The target is a bacterial protein containing a putative restriction endonuclease domain, and the sequence used may cover only that domain. Its site consists of a largely hydrophobic strand and the loops and helices around it.

Target sequence: MVSQPRPRTATYDDYLALPDEQKAELIDGVLYLMSGPKGRHVRVASILTVLLGARFGLRDGPSGDGPGGWWILAEPEVHLRLDRRVVRPDLAGWRRDRMAAPPSDTHKFTVVPDWICEVLSPSTASKDNIVKMPRYLEAGVQWAWIVDPVAQRVDVFRAGDGEWEEVGGFEGALVARIPPFDAVDLDLGPCWG

Starting minibinder, 63 residues: MDLEMLRELEKEHNTAKKYVKPGANVIAIVPKEYADELAKLPGVDVYKNEDDDTATAVIYPKR

Predicted starting complex, target first:
């Protein structure tokens, strides 16, 4: 048996103590450090932001640009529980009828996203699957994408009765209609280079 | 083992030890291949996860 020092509950003050360049998440009393993203991760996240933002994120509803109706935001600080469950997904989406505008006077997003997207890295894959996905489901997130830049794959999950239901896997330089953004064809090729 | 990645992970662990108040529950999930080297850092215990290719580093901010 090995005796371990018993840590105290980490708080939002502990989260704020880190310098801005150190990414972190605070989940139920545990402060998780996050590595800076690699170039491949940055590329995938940036291109997805453009692809989805252009068609869904510019307007309140349908226009010549696309269906609109969403806020598509990169790396928002999302409070699934204010100051106690603080996550920073690579992307998050809100339908505009659920969030009329992003907050202007605070960095804290307290409206639960309708969609989240995590772009995997070697240091995040286990946390995304084991720690974050159950909390997204509990909070009421309806859709999740898990994007693997190495496998060049998007796995799509929909909230079901108490569990995530995988509804699709989209691999390679594929042009596809990918839920919840299946009103348009998305060209995944640029994500993979 | 990528030595630049190891250096980055070591920097992150040292950043937490520097800035976070003592006793806070701080962890990092890291690739398992870095576990043995990270375990050499003062104030870091590393546990290899059975179910995947990651390890859990428990970081003890300075007391």
């Amino acid at each position: 048996m090995v005796s371990q020092p018993r840590p105290r509950t980490a708080t939002y003050d502990d989260y704020l103590a880190l310098p801005d360049e150190q990414k972190a998440e605070l989940i139920d009393g545990v402060l998780y450090l996050m590595s800076g993203p690699k170039g491949r991760h940055v590329r995938v996240a940036s291109i997805l932001t453009v692809l989805l933002g252009a068609r869904f994120g510019l307007r309140d509803g349908p226009s010549g640009d696309g269906p609109g109706g969403w806020w598509i935001l990169a790396e928002p600080e999302v409070h699934l529980r204010l100051d106690r469950r603080v996550v920073r997904p690579d992307l998050a989406g809100w339908r505009r009828d659920r969030m009329a505008a992003p907050p202007s006077d605070t960095h804290k997003f307290t409206v639960v996203p309708d969609w989240i997207c995590e772009v995997l890295s070697p240091s995040t894959a286990s946390k995304d699957n084991i720690v974050k996905m159950p909390r997204y489901l509990e909070a009421g997130v309806q859709w999740a994408w898990i994007v693997d830049p190495v496998a060049q794959r998007v796995d799509v999950f929909r909230a079901g009765d108490g569990e995530w239901e995988e509804v699709g896997g989209f691999e390679g330089a594929l042009v596809a209609r990918i839920p919840p953004f299946d009103a348009v064809d998305l060209d995944l090729g640029p994500c993979w280079g | 083992m990528d030595l630049e990645m190891l250096r980055e992970l070591e920097k992150e662990h040292n950043t937490a030890k520097k800035y976070v108040k003592p006793g806070a529950n701080v962890i990092a999930i890291v690739p398992k291949e870095y576990a043995d080297e990270l375990a050499k850092l003062p104030g870091v215990d590393v546990y290899k996860n059975e179910d995947d290719d990651t390890a859990t580093a428990v970081i003890y901010p300075k007391r």

The binder's first strand pairs with the target strand running from Val30 to Leu33, while its first helix lies against target Pro19, Gln22 and Ser35. The binder loop between them hydrogen-bonds to target Arg8. All structures and binding outcomes here are computational estimates, and none has been measured. Each step mutates the best binder so far, called the reference, and is compared with it.

## Step 1: Thr15 and Ala28

Thr15 to Leu replaces a helix residue resting on target Pro19 and Gln22, and Ala28 to Ile enlarges a strand residue that grazes target Leu33. Computed binding goes down sharply, and the variant cannot be placed reliably on the target. Added bulk may crowd the interface, though the two mutations cannot be judged separately.

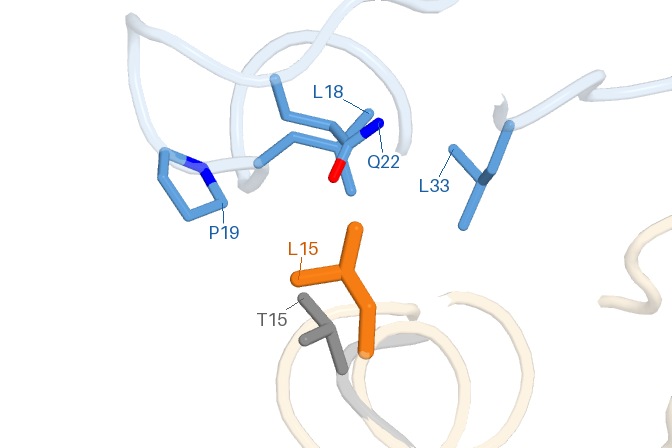
Thr15 to Leu, with the old side chain gray, the new one orange, and target Leu18, Pro19, Gln22 and Leu33 blue. These views use one predicted model apiece and draw its polar contacts as dashes; the description keeps to bonds found in a majority of the models.

## Step 2: Glu12 and Ala24

Glu12 to Val is paired with Ala24 to Phe. The glutamate lies against target Gln22 and hydrogen-bonds to target Ser35, while the alanine brushes target Pro7, Arg8, Ala10 and Asp14. The pair is predicted to be severely damaging, and no dependable binding mode emerges. Valine cannot supply the side-chain hydrogen bond, and phenylalanine may not fit beside the target loop.

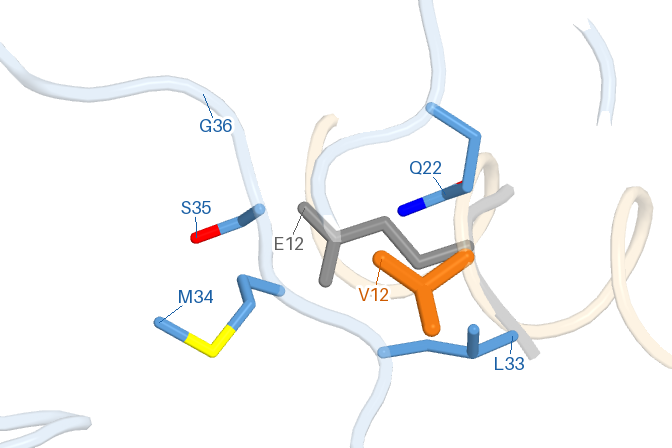
Glu12 to Val beside target Gln22, Leu33 and Ser35.

## Step 3: Tyr19 and Ile27

Tyr19 to Leu changes a contact with target Pro19. Ile27 to Ala shortens a side chain lying on target Val30 and Tyr32, where the binder backbone bonds to target Leu31 and Leu33. Together they are predicted to destabilize the complex greatly, leaving its geometry uncertain. Lost hydrophobic cover over the paired strands is a plausible cause.

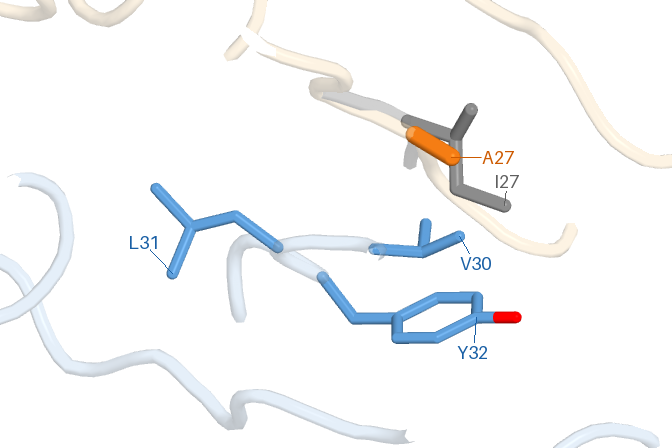
Ile27 to Ala beside target Val30, Leu31 and Tyr32.

## Step 4: Glu8

Glu8 to Lys reverses a helix charge that has no persistent target contact. Computed binding goes down steeply, with no trustworthy placement of the binder. Direct contacts do not explain this, although repulsion from nearby target Lys38 is possible.

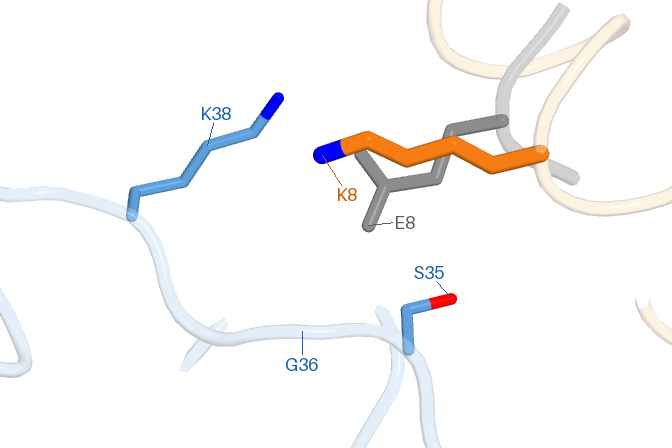
Glu8 to Lys with target Ser35, Gly36 and Lys38.

## Step 5: Lys21

Lys21 to Ala trims a loop residue whose backbone hydrogen-bonds to target Arg8. The mutation is predicted to be highly damaging, and the bound arrangement becomes uncertain. Alanine could form the same backbone bond, so the cause may be indirect, perhaps a change in loop conformation.

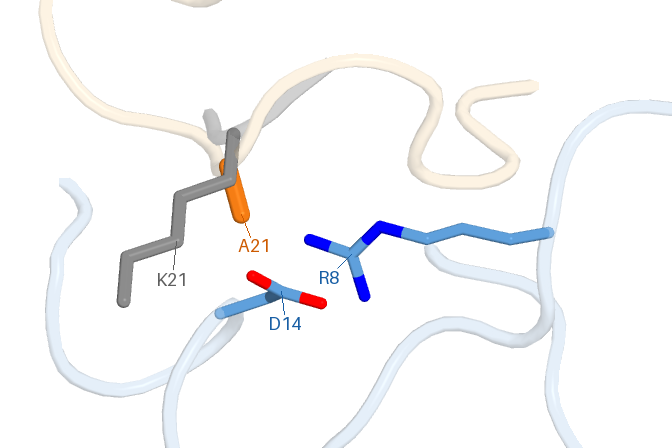
Lys21 to Ala near target Arg8 and Asp14.

## Step 6: Asp45 and Asp52

Asp45 to Ser alters a faint contact with target Gln4, and Asp52 to Gly removes a side chain hydrogen-bonded to target Ser126. Computed binding goes down by a wide margin, and the new contacts cannot be assigned. Losing that bond, loosening the loop and removing two negative charges could each contribute.

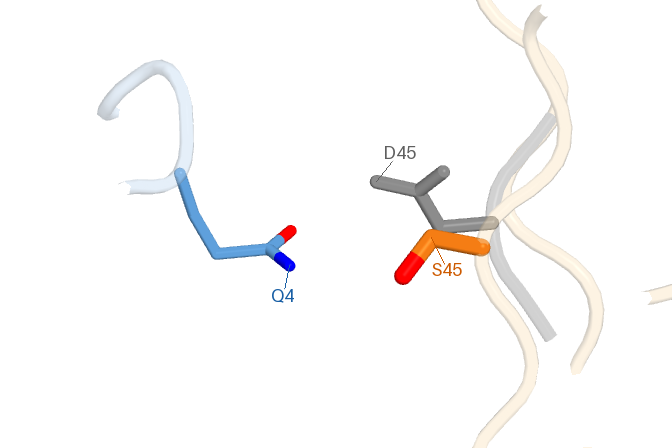
Asp45 to Ser near target Gln4, with the variant overlaid on the reference pose.

## Step 7: Ile59 and Arg63

Ile59 to Asn accompanies Arg63 to Ile. The isoleucine just reaches target Leu33, and the terminal arginine has no regular target partner. The combination is predicted to destabilize the complex strongly, and no clear docking results. A polar amide may be poorly suited to the hydrophobic surroundings of position 59.

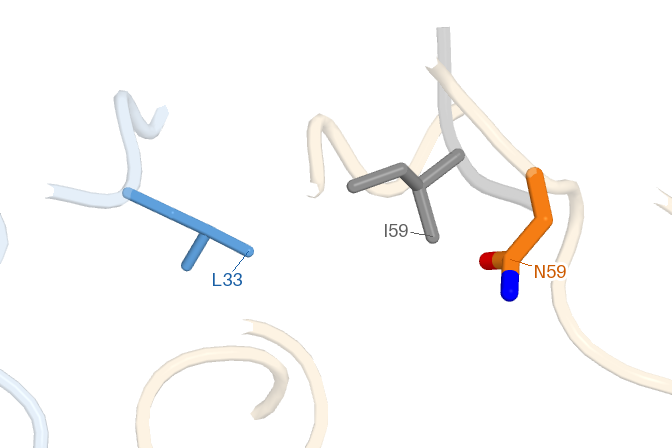
Ile59 to Asn near target Leu33, with the variant overlaid on the reference pose.

## Step 8: Val20 and Asn25

Val20 to Ala shrinks a side chain nestled against target Asp14 and Leu18. Asn25 to Ile replaces a residue that meets target Pro7 and Val30 and makes backbone bonds to target Arg8 and Leu31. Computed binding goes far down, and the binder has no well-defined position. Either mutation could unsettle the loop leading into the paired strand.

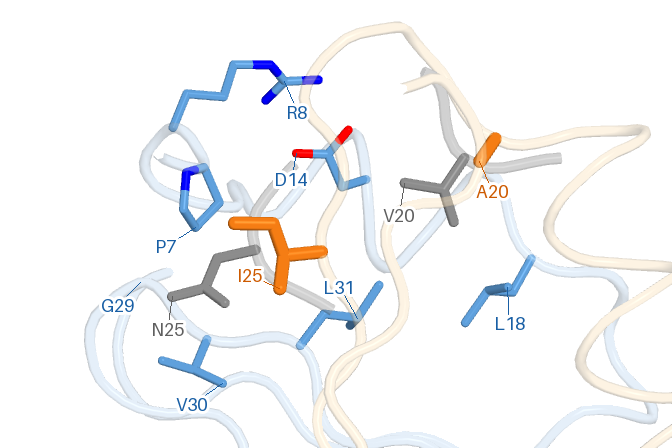
Val20 to Ala and Asn25 to Ile, overlaid on the reference pose, with target Pro7, Asp14, Leu18 and Val30.

## Step 9: Asn25 and Arg63

Asn25 to Asp puts a charge where the amide meets target Pro7 and Val30, while Arg63 to Ala shortens the unengaged terminal residue. This is predicted to be very damaging, and the modelled complex is unreliable. Aspartate nearly matches asparagine in shape, so partial burial of its charge or loss of the amide donor may be responsible. An effect of the terminal mutation cannot be excluded.

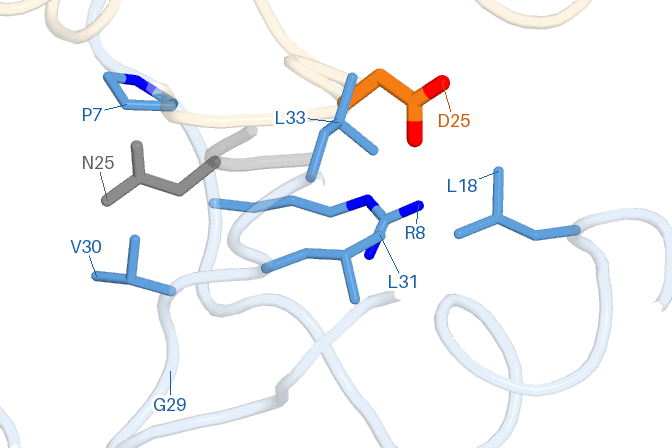
Asn25 to Asp, overlaid on the reference pose, with target Pro7, Arg8, Val30 and Leu31.

## Step 10: Lys62

Lys62 to Glu reverses a charge near the binder's C-terminus, with no lasting target contact. Computed binding goes up substantially, and the variant becomes the reference. Binder Glu62 makes no lasting contact either, and the backbone bond from binder Lys21 to target Arg8 is lost. The contacts therefore do not explain the gain, which may reflect overall charge or a steadier binder fold.

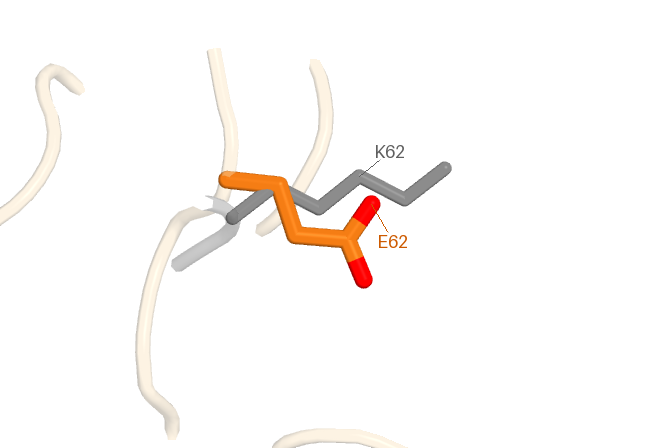
Lys62 to Glu, with no target residue close enough to draw.

## Step 11: Glu8 and Tyr19

Glu8 to Gln neutralizes a residue that now skims target Gly36, and Tyr19 to Asn removes the ring resting on target Pro19. The pair is predicted to be advantageous, and both mutations are carried forward. Binder Gln8 has no steady partner, binder Asn19 lightly meets target Ala17 and Pro19, and binder Lys21 regains its bond to target Arg8. The smaller residue at the helix end may let the loop settle, but neither mutation is tested alone.

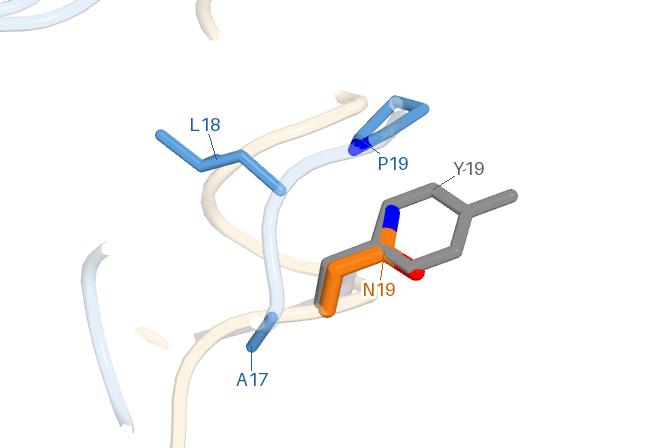
Tyr19 to Asn beside target Ala17, Leu18 and Pro19.

## Step 12: Asn25 and Tyr47

Asn25 to Ser shortens the side chain against target Pro7 and Val30, and Tyr47 to Lys replaces a ring with no sustained target contact. Computed binding goes down markedly. Binder Ser25 keeps only the backbone bond to target Leu31, binder Lys47 finds no partner, and binder Ile29 gains contact with target Lys127. Weaker anchoring at position 25 is a likely contributor, although the lysine may also cost something.

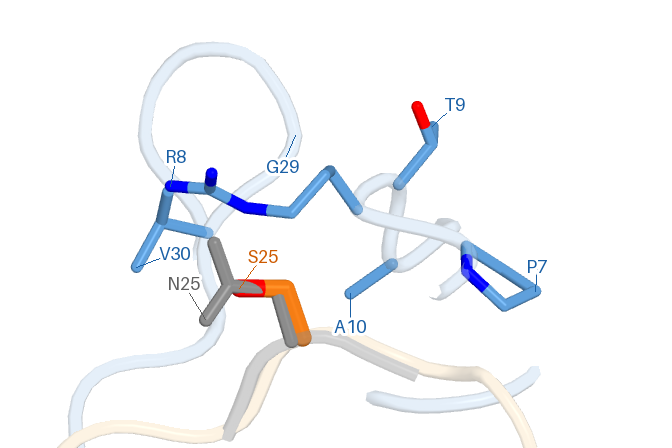
Asn25 to Ser with target Pro7, Arg8 and Val30.

## Step 13: Tyr47

Tyr47 to Phe removes only a hydroxyl from a residue that does not consistently touch the target. It is predicted to destabilize the complex severely, and no credible bound structure remains. The contacts offer no explanation, but the hydroxyl may support the binder's own fold.

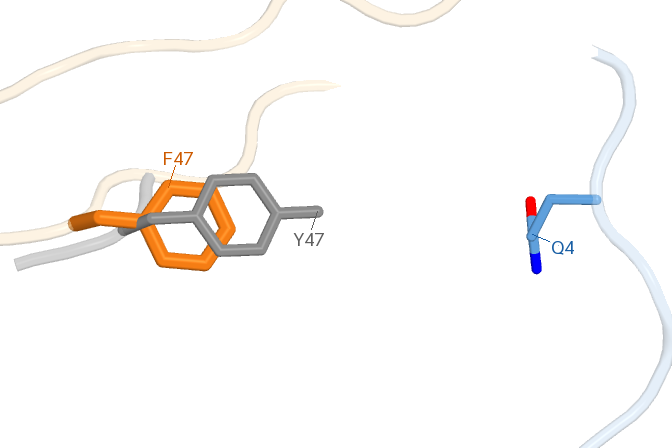
Tyr47 to Phe with target Gln4.

## Step 14: Asn25 and Asp52

Asn25 to Gln lengthens the amide side chain beside target Pro7 and Val30, and Asp52 to Val replaces a residue now only grazing target Ser126. Computed binding goes down. Binder Gln25 retains the packing and backbone bonds, whereas binder Val52 loses touch with the target. The cost could come from the missing aspartate or a subtly poorer fit of glutamine.

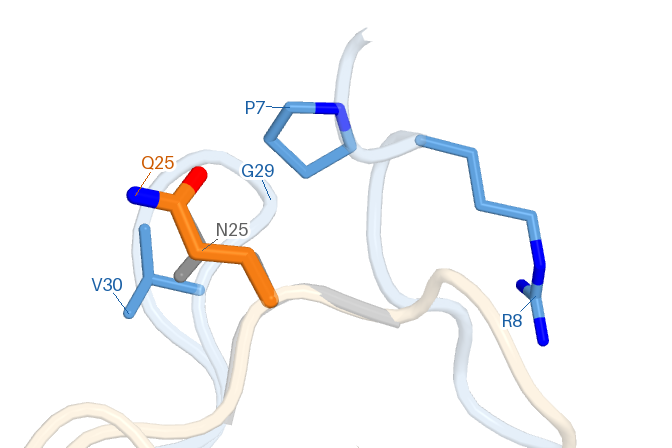
Asn25 to Gln with target Pro7, Arg8, Gly29 and Val30.

## Step 15: Ala28 and Pro31

Ala28 to Ile and Pro31 to Ser alter strand residues in light contact with target Leu33 and Ser123, respectively. The pair is predicted to be damaging. Binder Ile28 now presses on target Leu33, but binder Ala16 loses that contact and binder Ser31 disengages. Other contacts shift: binder Asp2 gains a salt bridge to target Lys38, while binder Lys21 loses its bond to target Arg8. Isoleucine may displace the helix, which would also fit step 1.

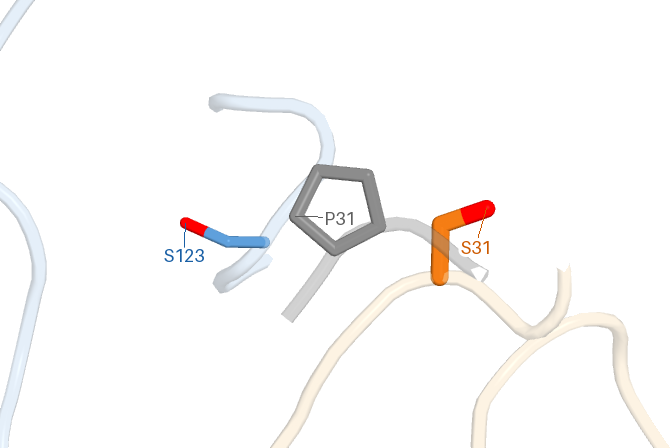
Pro31 to Ser beside target Ser123.

## Step 16: Asp45

Asp45 to Asn neutralizes a side chain in marginal contact with target Gln4. Computed binding goes down drastically, and the binder's placement is unresolved. So faint a contact hardly accounts for this. A role for the negative charge, in folding or longer-range attraction, would agree with step 6.

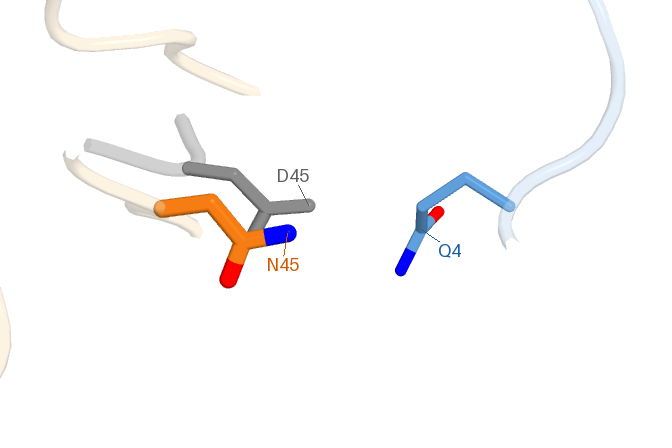
Asp45 to Asn near target Gln4, with the variant overlaid on the reference pose.

## Step 17: His13 and Ile27

His13 to Met changes a helix residue with no stable target contact, and Ile27 to Val trims the side chain lying on target Val30 and Tyr32. The pair is predicted to stabilize the complex and enters the reference. Binder Met13 just reaches target Leu33, and binder Val27 preserves the packing and strand pairing, although binder Ala24 no longer rests on target Ala10. Methionine may extend the hydrophobic patch, and valine suits a strand, but their shares are unknown.

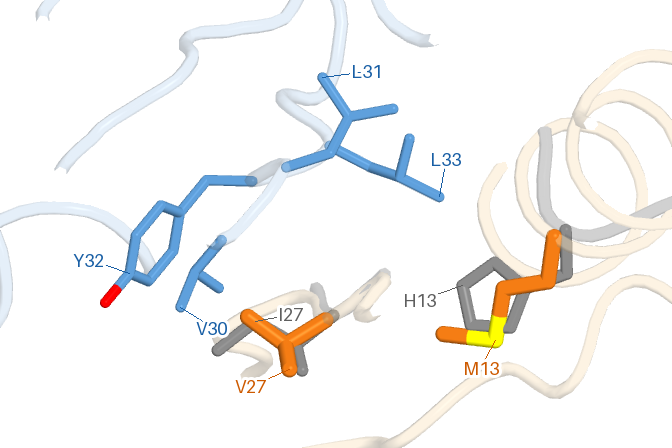
His13 to Met and Ile27 to Val with target Val30, Leu31, Tyr32 and Leu33.

## What the predictions favor

The best design comes from step 17 and carries Glu8 to Gln, His13 to Met, Tyr19 to Asn, Ile27 to Val and Lys62 to Glu. Its computed binding is far above that of the start, and its interface is predicted with confidence.

Final sequence: MDLEMLRQLEKEMNTAKKNVKPGANVVAIVPKEYADELAKLPGVDVYKNEDDDTATAVIYPER

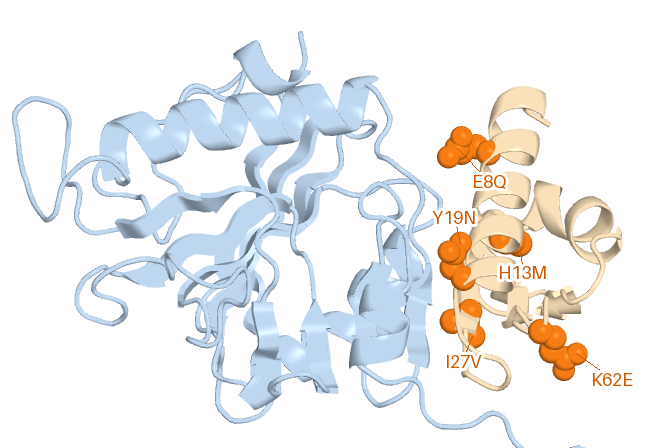
The whole final complex, with the target pale blue, the binder pale orange and side chains that differ from the start as orange spheres.

The predictions favor a binder strand that pairs with target Leu31 and Leu33 and covers the surrounding hydrophobic surface with branched side chains, here Val26 and Val27. Binder Ala16 and Ile59 add nonpolar packing around target Leu33. In the binder loop, Val20 meets target Asp14 and Leu18, the backbone of residues 21 to 23 holds target Arg8, and Asn25 fits against target Pro7 and Val30. Every variant replacing that asparagine fares worse, though each carries a second mutation.

Around this center, binder Glu12 and Asp52 offer carboxylates to target Ser35 and Ser126, while binder Met5, Thr15 and Pro31 rest on target Lys38, Pro19 and Ser123, respectively. Binder position 19 need not be aromatic.

Away from the main contacts, the predictions favor Asp45, Tyr47 and Glu62 in the binder, and disfavor lysine at position 8 or alanine at position 21. Paired mutations suggest, less firmly, avoiding extra bulk at binder positions 15, 24 and 28, truncation to alanine at 20 and 27, and a polar side chain at 59.